Designing a minibinder for the ribonuclease P protein component

The target is the protein component of ribonuclease P from a Chloroflexota bacterium. Ribonuclease P is the enzyme that trims the 5′ end of precursor tRNA.

Target sequence: MVNTLKTSKDFLEVISKGQKYKNSGLIFYFLKNNSEEFKLGISIKKKTGNAVYRNKLKRQIKNAIKLNLRQLNGFDIVIVNYEERLEPIKYKELILVFEKFFRKVKSF

Starting binder, 85 residues: MDELAREAEDFIRRQRANPEEPGAGQEFGQIAAQFIVDAELAPGNEAGERILRAIRERAERGPFTSEDRIEQMEPLLRLYPEMLQ

Here is the predicted structure of the unmutated complex.
């Protein structure tokens, strides 16, 4: 299970104060927290696709995150799509995006 | 009407009707994040800059009530169409 951001304040703090990484139509906001836990927020625009597609993308993002949970401990992260796609992002492409993101977080 | 504006209007209506709706904090954050991203992708846009400033100023304040979520969302909804022009 991936812990999720639950409050308006936590979302706003990550988005307003966090570092940003943009890749392939996603923006990753990440902010060090004062715990040893990791928390995730995901925001997918409804115009990106129907509910089936949006839920699939959320699941793919959560699965990609799980591949490196230990590297993310101590961070709150918000992932937002910023690009409309005519076709879904392929899972292999998503994995490569996340590998680059993990390197960014590791070097922070 | 833009889909994000429609989502924000619906959120405000539901917050007024049911201030204690479970998950409202997370939903607010998800909607606000979309306004912020669109504003950041429109540099130099005055309405977008006002959206970003409002979010940053609110992030410095304490916890959110249902009333706070409405008060924050209403100016974002008002400014968003101006940003798109």
């Amino acid at each position: 299970m991936v812990n999720t951001l639950k409050t308006s304040k936590d979302f706003l703090e990550v988005i307003s104060k966090g570092q940003k990484y943009k890749n392939s139509g996603l923006i990753f906001y990440f902010l060090k927290n004062n715990s040893e836990e990791f928390k995730l927020g995901i925001s997918i625009k409804k115009k990106t696709g129907n509910a089936v597609y949006r839920n699939k993308l959320k699941r793919q993002i959560k699965n990609a995150i799980k591949l490196n949970l230990r590297q993310l401990n101590g961070f709150d992260i918000v992932i937002v799509n910023y690009e409309e796609r005519l076709e879904p992002i392929k899972y292999k492409e998503l994995i490569l995006v996340f590998e680059k993101f993990f390197r960014k977080v590791k070097s922070f | 009407m833009d889909e994000l504006a429609r989502e924000a209007e619906d959120f405000i209506r539901r917050q007024r009707a049911n201030p204690e709706e479970p998950g409202a904090g997370q939903e607010f954050g998800q909607i606000a994040a979309q306004f912020i991203v669109d504003a950041e992708l429109a540099p130099g846009n005055e309405a977008g800059e006002r959206i970003l400033r409002a979010i940053r100023e609110r992030a410095e304040r304490g916890p959110f009530t249902s009333e706070d979520r409405i008060e924050q969302m209403e100016p974002l909804l008002r400014l968003y169409p101006e940003m798109l022009q």

The target's site includes a helix carrying S8, K9, F11, L12 and I15, strands carrying K20, I27, Y29, S43 and V80, and loop residues such as K6, K45 and Y82. The binder meets it mainly with helix 2, supported by helix 3 and the following loop.

All structures here are computer models, and all binding outcomes are predictions drawn from them. Mutations are always in the binder. Each mutant is built on, and compared with, the running best, initially the starting design.

What does Q26E, early in helix 2, do?

Result: Predicted affinity holds about steady. Glutamate gains a salt bridge with target K6 and keeps the backbone hydrogen bond to that residue, but gives up glutamine's hydrogen bond to the target's L5 backbone. The gain and loss may roughly cancel, and the starting design stays.

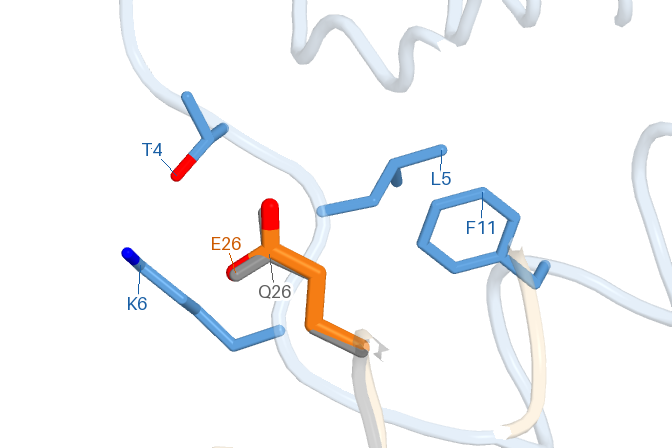
Q26E, with the old side chain in gray, the new one in orange and target residues T4, L5, K6 and F11 in blue. Each close-up shows one of several predicted models, with close polar atoms joined by dashes; the text follows the consensus of the predictions, so the two can differ.

How does the same exchange fare midway along helix 2, as Q34E?

Result: It is expected to hurt. Both side chains hydrogen-bond to target S43 and rest against K45, so these contacts do not explain the drop. Glutamate forms no salt bridge with K45, and perhaps its charge is costly to shield from water.

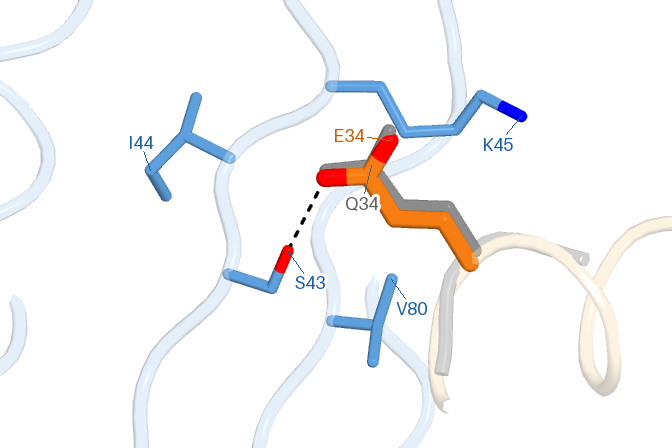
Q34E beside target S43, I44, K45 and V80.

What about a hydrophobic residue there, Q34L?

Result: Predicted binding is essentially unchanged. Leucine still lies against target K45 but cannot hydrogen-bond to S43. That bond appears dispensable, though the swap offers no advantage and is not kept.

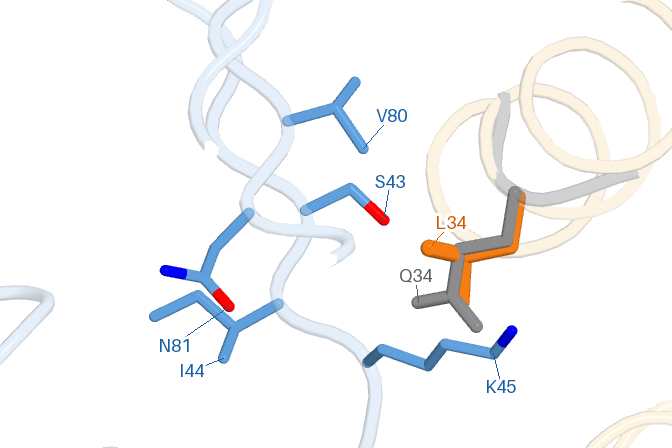
Q34L beside target S43, K45, V80 and N81.

What follows from E40N, late in helix 2?

Result: Predicted affinity decreases sharply. Glutamate forms a salt bridge with target K20 and a hydrogen bond with Y29, whereas the shorter, neutral asparagine only grazes them. Either charge or reach could be responsible.

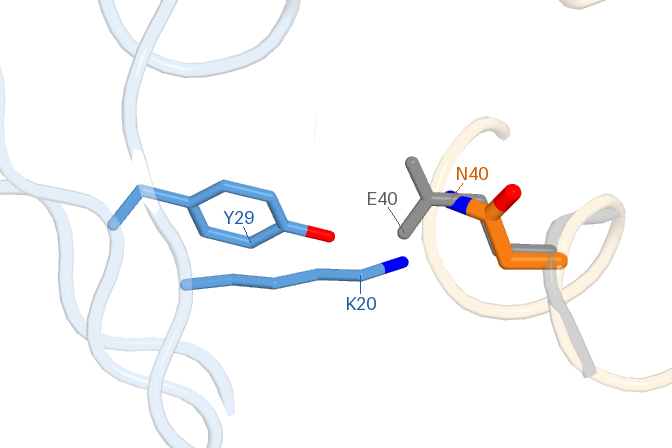
E40N with target K20 and Y29.

How does F28N, in helix 2, compare?

Result: This mutation is predicted to diminish binding greatly. Phenylalanine covers target S8 and L12, while asparagine hardly reaches S8. Binder I55 and R58 also lose touch with L12, suggesting that the ring organizes a cluster around this leucine.

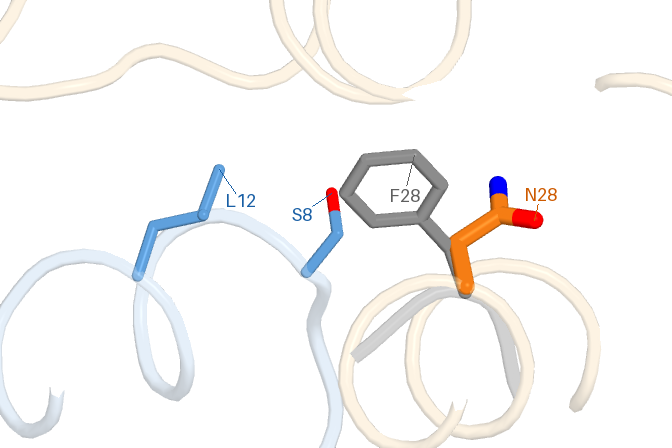
F28N with target S8 and L12.

What happens with E40D?

Result: Predicted affinity stays about level, and E40 remains. Aspartate preserves the salt bridge to target K20 and the hydrogen bond to Y29. Since it is about the size of asparagine, the comparison points to charge mattering more than length.

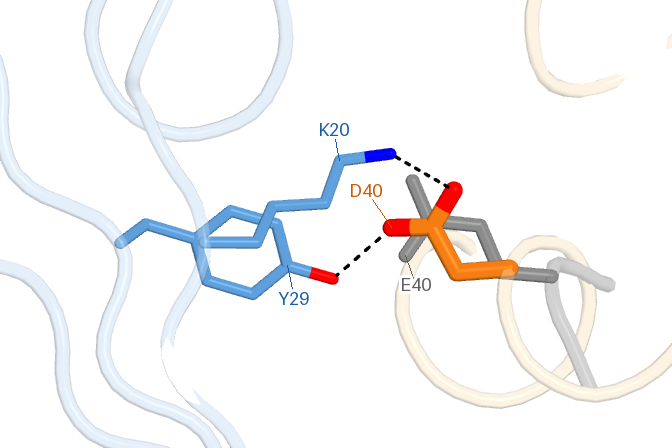
E40D with target K20 and Y29.

What is the effect of F64S, in the loop after helix 3?

Result: Predicted affinity decreases. The ring lies against target S8, K9 and L12, but serine makes no lasting contact. The backbones of binder A59 and R61 also lose their hydrogen bonds to K9, so the ring may help position this stretch.

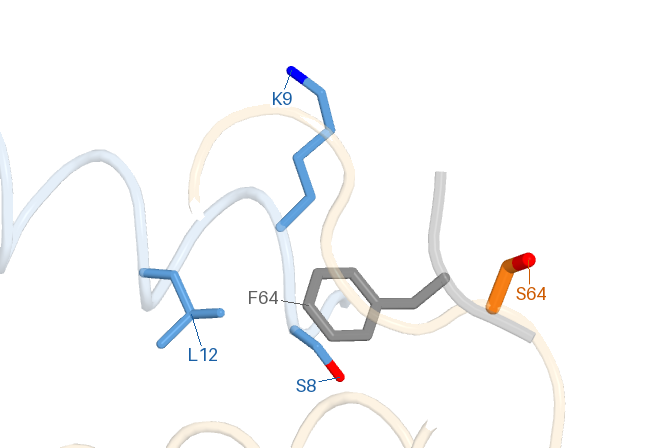
F64S with target S8, K9 and L12.

How does Q26E+V37T, a pair in helix 2, fare?

Result: The pair is predicted to boost binding and becomes the running best. E26 again forms a salt bridge with target K6. V37 sits among target I27, Y29, V80 and Y82. Threonine, similar in shape, keeps contact with I27 and V80 and adds a hydrogen bond to Y29, while binder E40 loses its own bond to that tyrosine. Because Q26E alone makes little difference, V37T is the likelier source of the gain, although the two may cooperate.

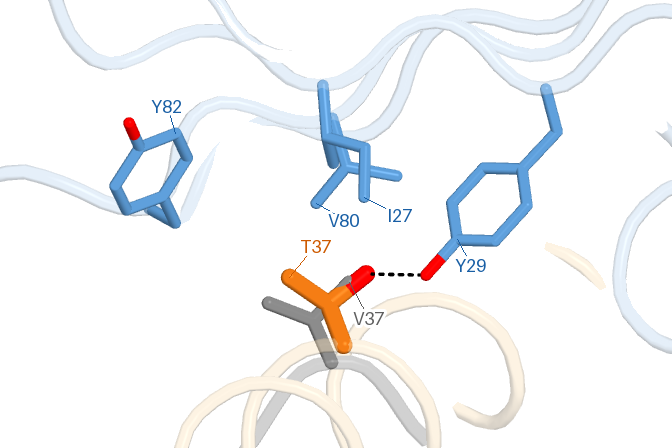
V37T among target I27, Y29, V80 and Y82.

What does D2E+F28I do, at the binder's N-terminus and in helix 2?

Result: It is expected to hurt badly. Position 2 gives up only a glancing contact with target K47. Isoleucine touches target S8 but misses L12, which binder R58 also leaves. This resembles F28N and casts suspicion on F28I, though the mutations are not separated.

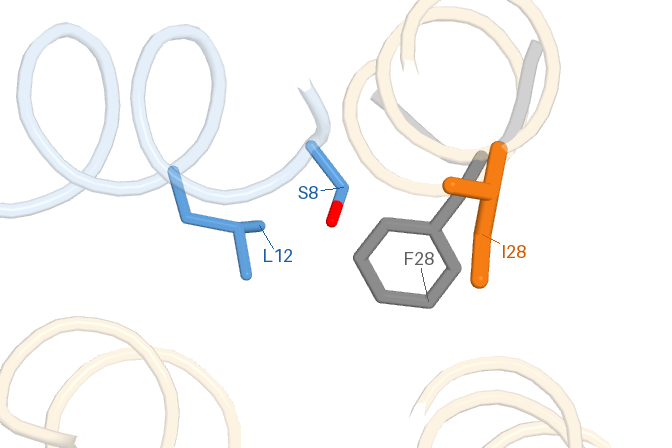
F28I with target S8 and L12.

What comes of G25E+Q30E, both in helix 2?

Result: Predicted affinity decreases. E25 gains side-chain hydrogen bonds to target S8, but the backbone-to-backbone bonds from binder 25 to S8 and from binder E26 to target K6 disappear. E30 still contacts target F11 and S43 but, lacking glutamine's amide donor, loses the bond to the I42 backbone. Either mutation could be responsible.

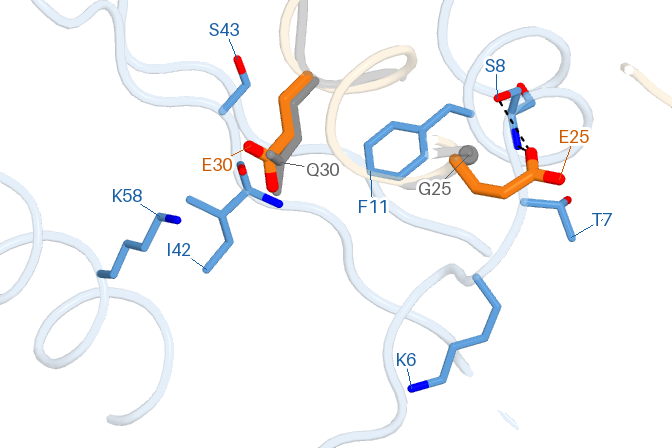
G25E+Q30E with target K6, T7, S8, F11, I42 and S43.

How about A24M+G25L, at the start of helix 2?

Result: The combination is predicted to diminish binding severely. Alanine only brushes target S8, and methionine finds no stable partner. L25 keeps one of glycine's two hydrogen bonds to S8, and binder E26 again loses its backbone bond to target K6. Added bulk at either position may disturb this close approach.

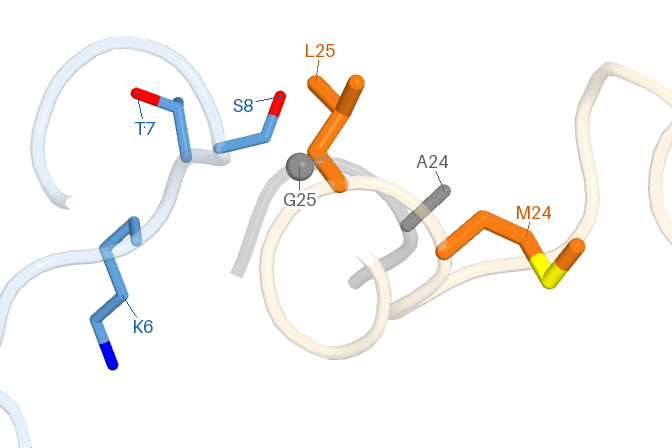
A24M+G25L with target K6, T7 and S8.

What does G25A do by itself?

Result: Even this small mutation is expected to hurt. Alanine touches target T7, but the backbone-to-backbone bonds with target S8 and K6 are both lost. All three replacements for G25 coincide with loss of the K6 bond, suggesting that glycine lets the two chains draw close.

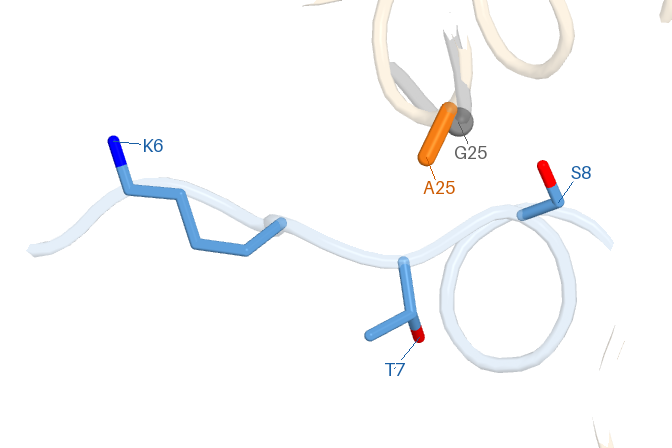
G25A with target K6, T7 and S8.

What follows from E3K+F28M, in helices 1 and 2?

Result: Predicted affinity decreases. Position 3 still touches target K47, now setting like charges together. Methionine reaches both target S8 and L12, yet binder I55 loses L12, E60 loses its salt bridge to target K17, and R61 its bond to K9. Charge repulsion or a less rigid support at position 28 could contribute.

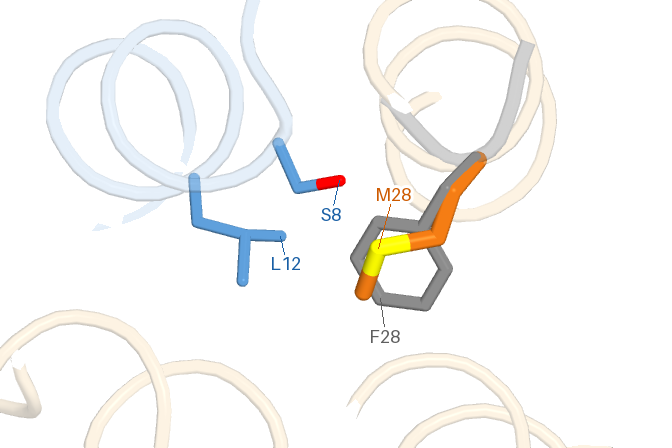
F28M with target S8 and L12.

How does E7K+Q30H, also in helices 1 and 2, compare?

Result: It is predicted to diminish binding. Binder E7 rests against target K46, but lysine makes no lasting contact, perhaps because it is repelled. Histidine retains target F11 while dropping the hydrogen bonds with I42 and S43. Both positions lose something, so the cost cannot be assigned to one.

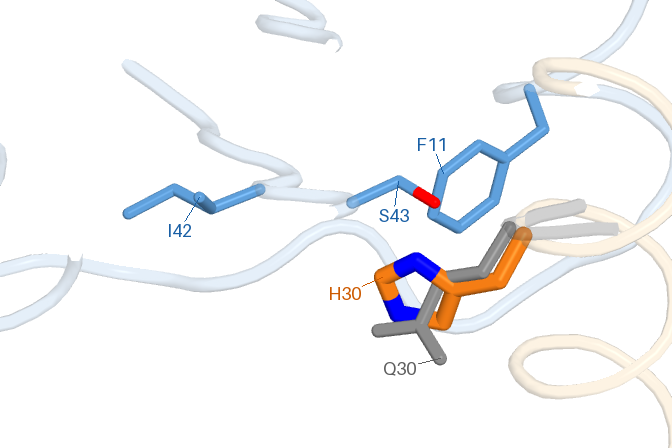
Q30H with target F11, I42 and S43.

What is the effect of I36Y, in helix 2?

Result: Predicted affinity increases, and this mutant becomes the running best. Isoleucine contacts only target I15, whereas tyrosine spans I15, S16 and Y29. Binder R56 and A59 also gain contacts with target S16 and E13, respectively. The broad ring probably fills space between the target's helix and strand, with a hydroxyl suited to partly polar surroundings.

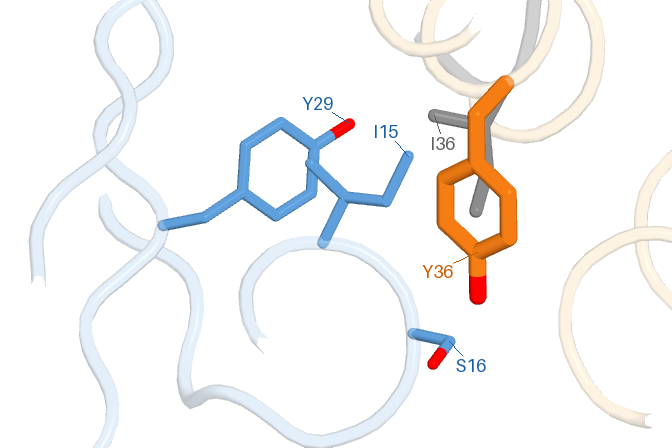
I36Y with target I15, S16 and Y29.

What happens with F28Q+L41D, near opposite ends of helix 2?

Result: Predicted affinity decreases steeply. Glutamine hydrogen-bonds to target S8 but leaves L12. Aspartate trades leucine's packing against target K22 and Y82 for a salt bridge with K22. The new polar bonds apparently cannot repay the lost hydrophobic contact, though each mutation's share is unknown.

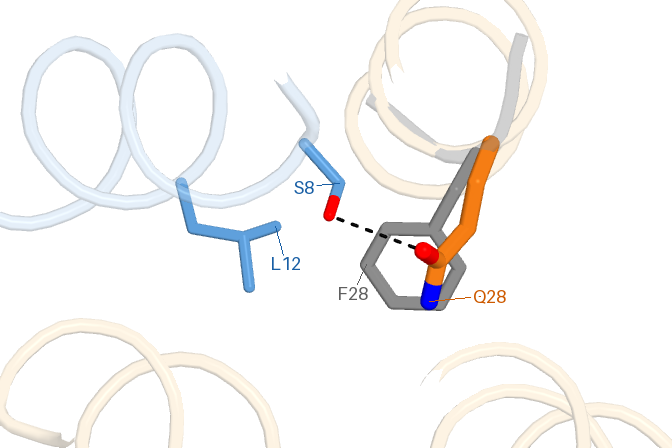
F28Q with target S8 and L12.

What does P63D do, in the loop after helix 3?

Result: It is expected to make little difference and is not kept. Proline only skims target K9, and aspartate forms no stable contact. Placing an acid near a lysine does not guarantee a salt bridge.

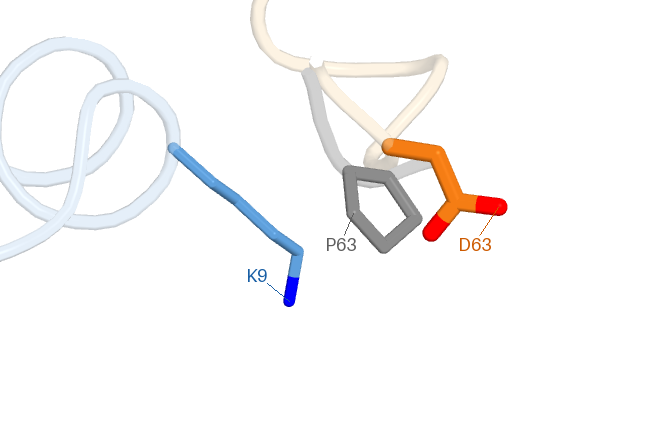
P63D near target K9.

How does F28I+R58S, in helices 2 and 3, fare?

Result: This mutant is predicted to diminish binding markedly. Isoleucine again contacts target S8 without L12. Arginine's long side chain lies against L12, which serine scarcely reaches. Both mutations thus uncover the same leucine, a plausible cause of the decline.

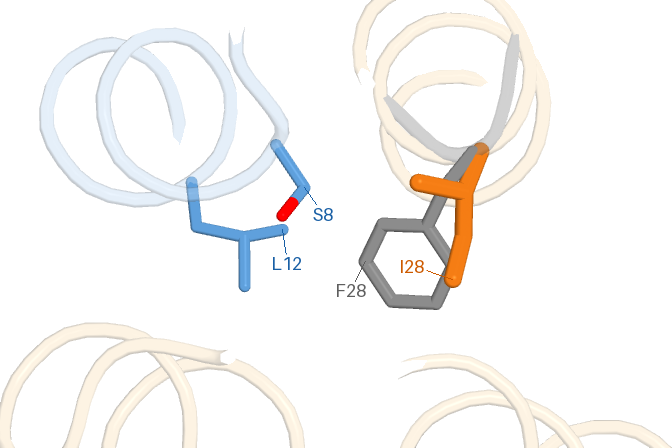
F28I with target S8 and L12.

What comes of G29R+E40A, both in helix 2?

Result: It is expected to hurt considerably. Binder G29 only grazes target F11, while arginine presses against T7, S8 and F11. Meanwhile, binder G25 and E26 lose their backbone bonds to target S8 and K6, hinting at crowding. Alanine also removes the salt bridge to target K20, as E40N does. Either disruption could account for the loss.

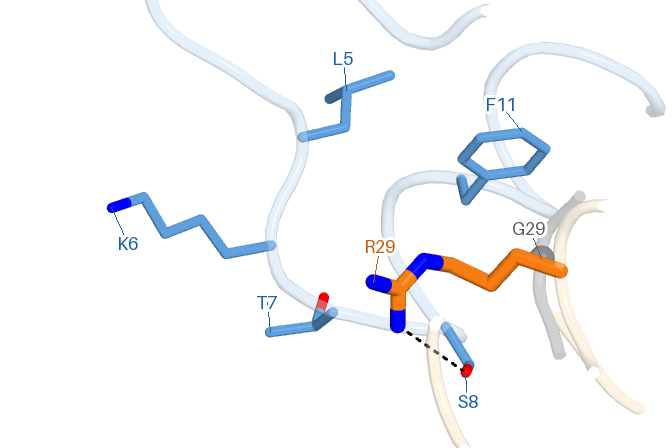
G29R with target L5, K6, T7, S8 and F11.

The best design overall is Q26E+I36Y+V37T. Its predicted affinity is much higher than that of the starting design, and its interface is modeled with confidence.

Final sequence: MDELAREAEDFIRRQRANPEEPGAGEEFGQIAAQFYTDAELAPGNEAGERILRAIRERAERGPFTSEDRIEQMEPLLRLYPEMLQ

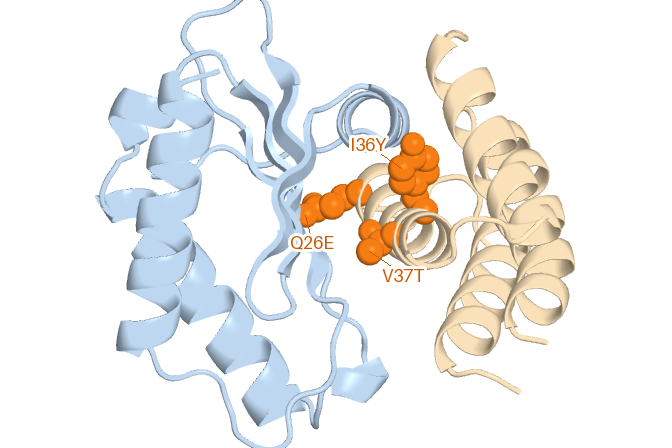
The final complex, with the target in pale blue, the binder in pale orange and the side chains that differ from the start as orange spheres.

The predictions favor a binder that covers target S8 and L12 with phenylalanines at 28 and 64, with I55 and R58 alongside. They favor glycine at 25, and more tentatively at 29, where helix 2 approaches the target's K6 to S8 backbone. Further along, they favor tyrosine at 36 against target I15, S16 and Y29, threonine at 37 (tested only with E26) bonding to Y29, and either acidic residue at 40 facing K20. Q30 and L41 seem worth retaining, although each is changed only alongside another mutation. Positions 26, 34 and 63 allow some latitude.

The predictions argue against uncovering target L12, adding a side chain at binder 25, neutralizing 40 or placing glutamate at 34. Although the target's site is rich in lysine, adding an acid alone brings no predicted gain at any position tried. The favored changes extend packing or supply a well-placed hydrogen bond while leaving the backbone contacts intact.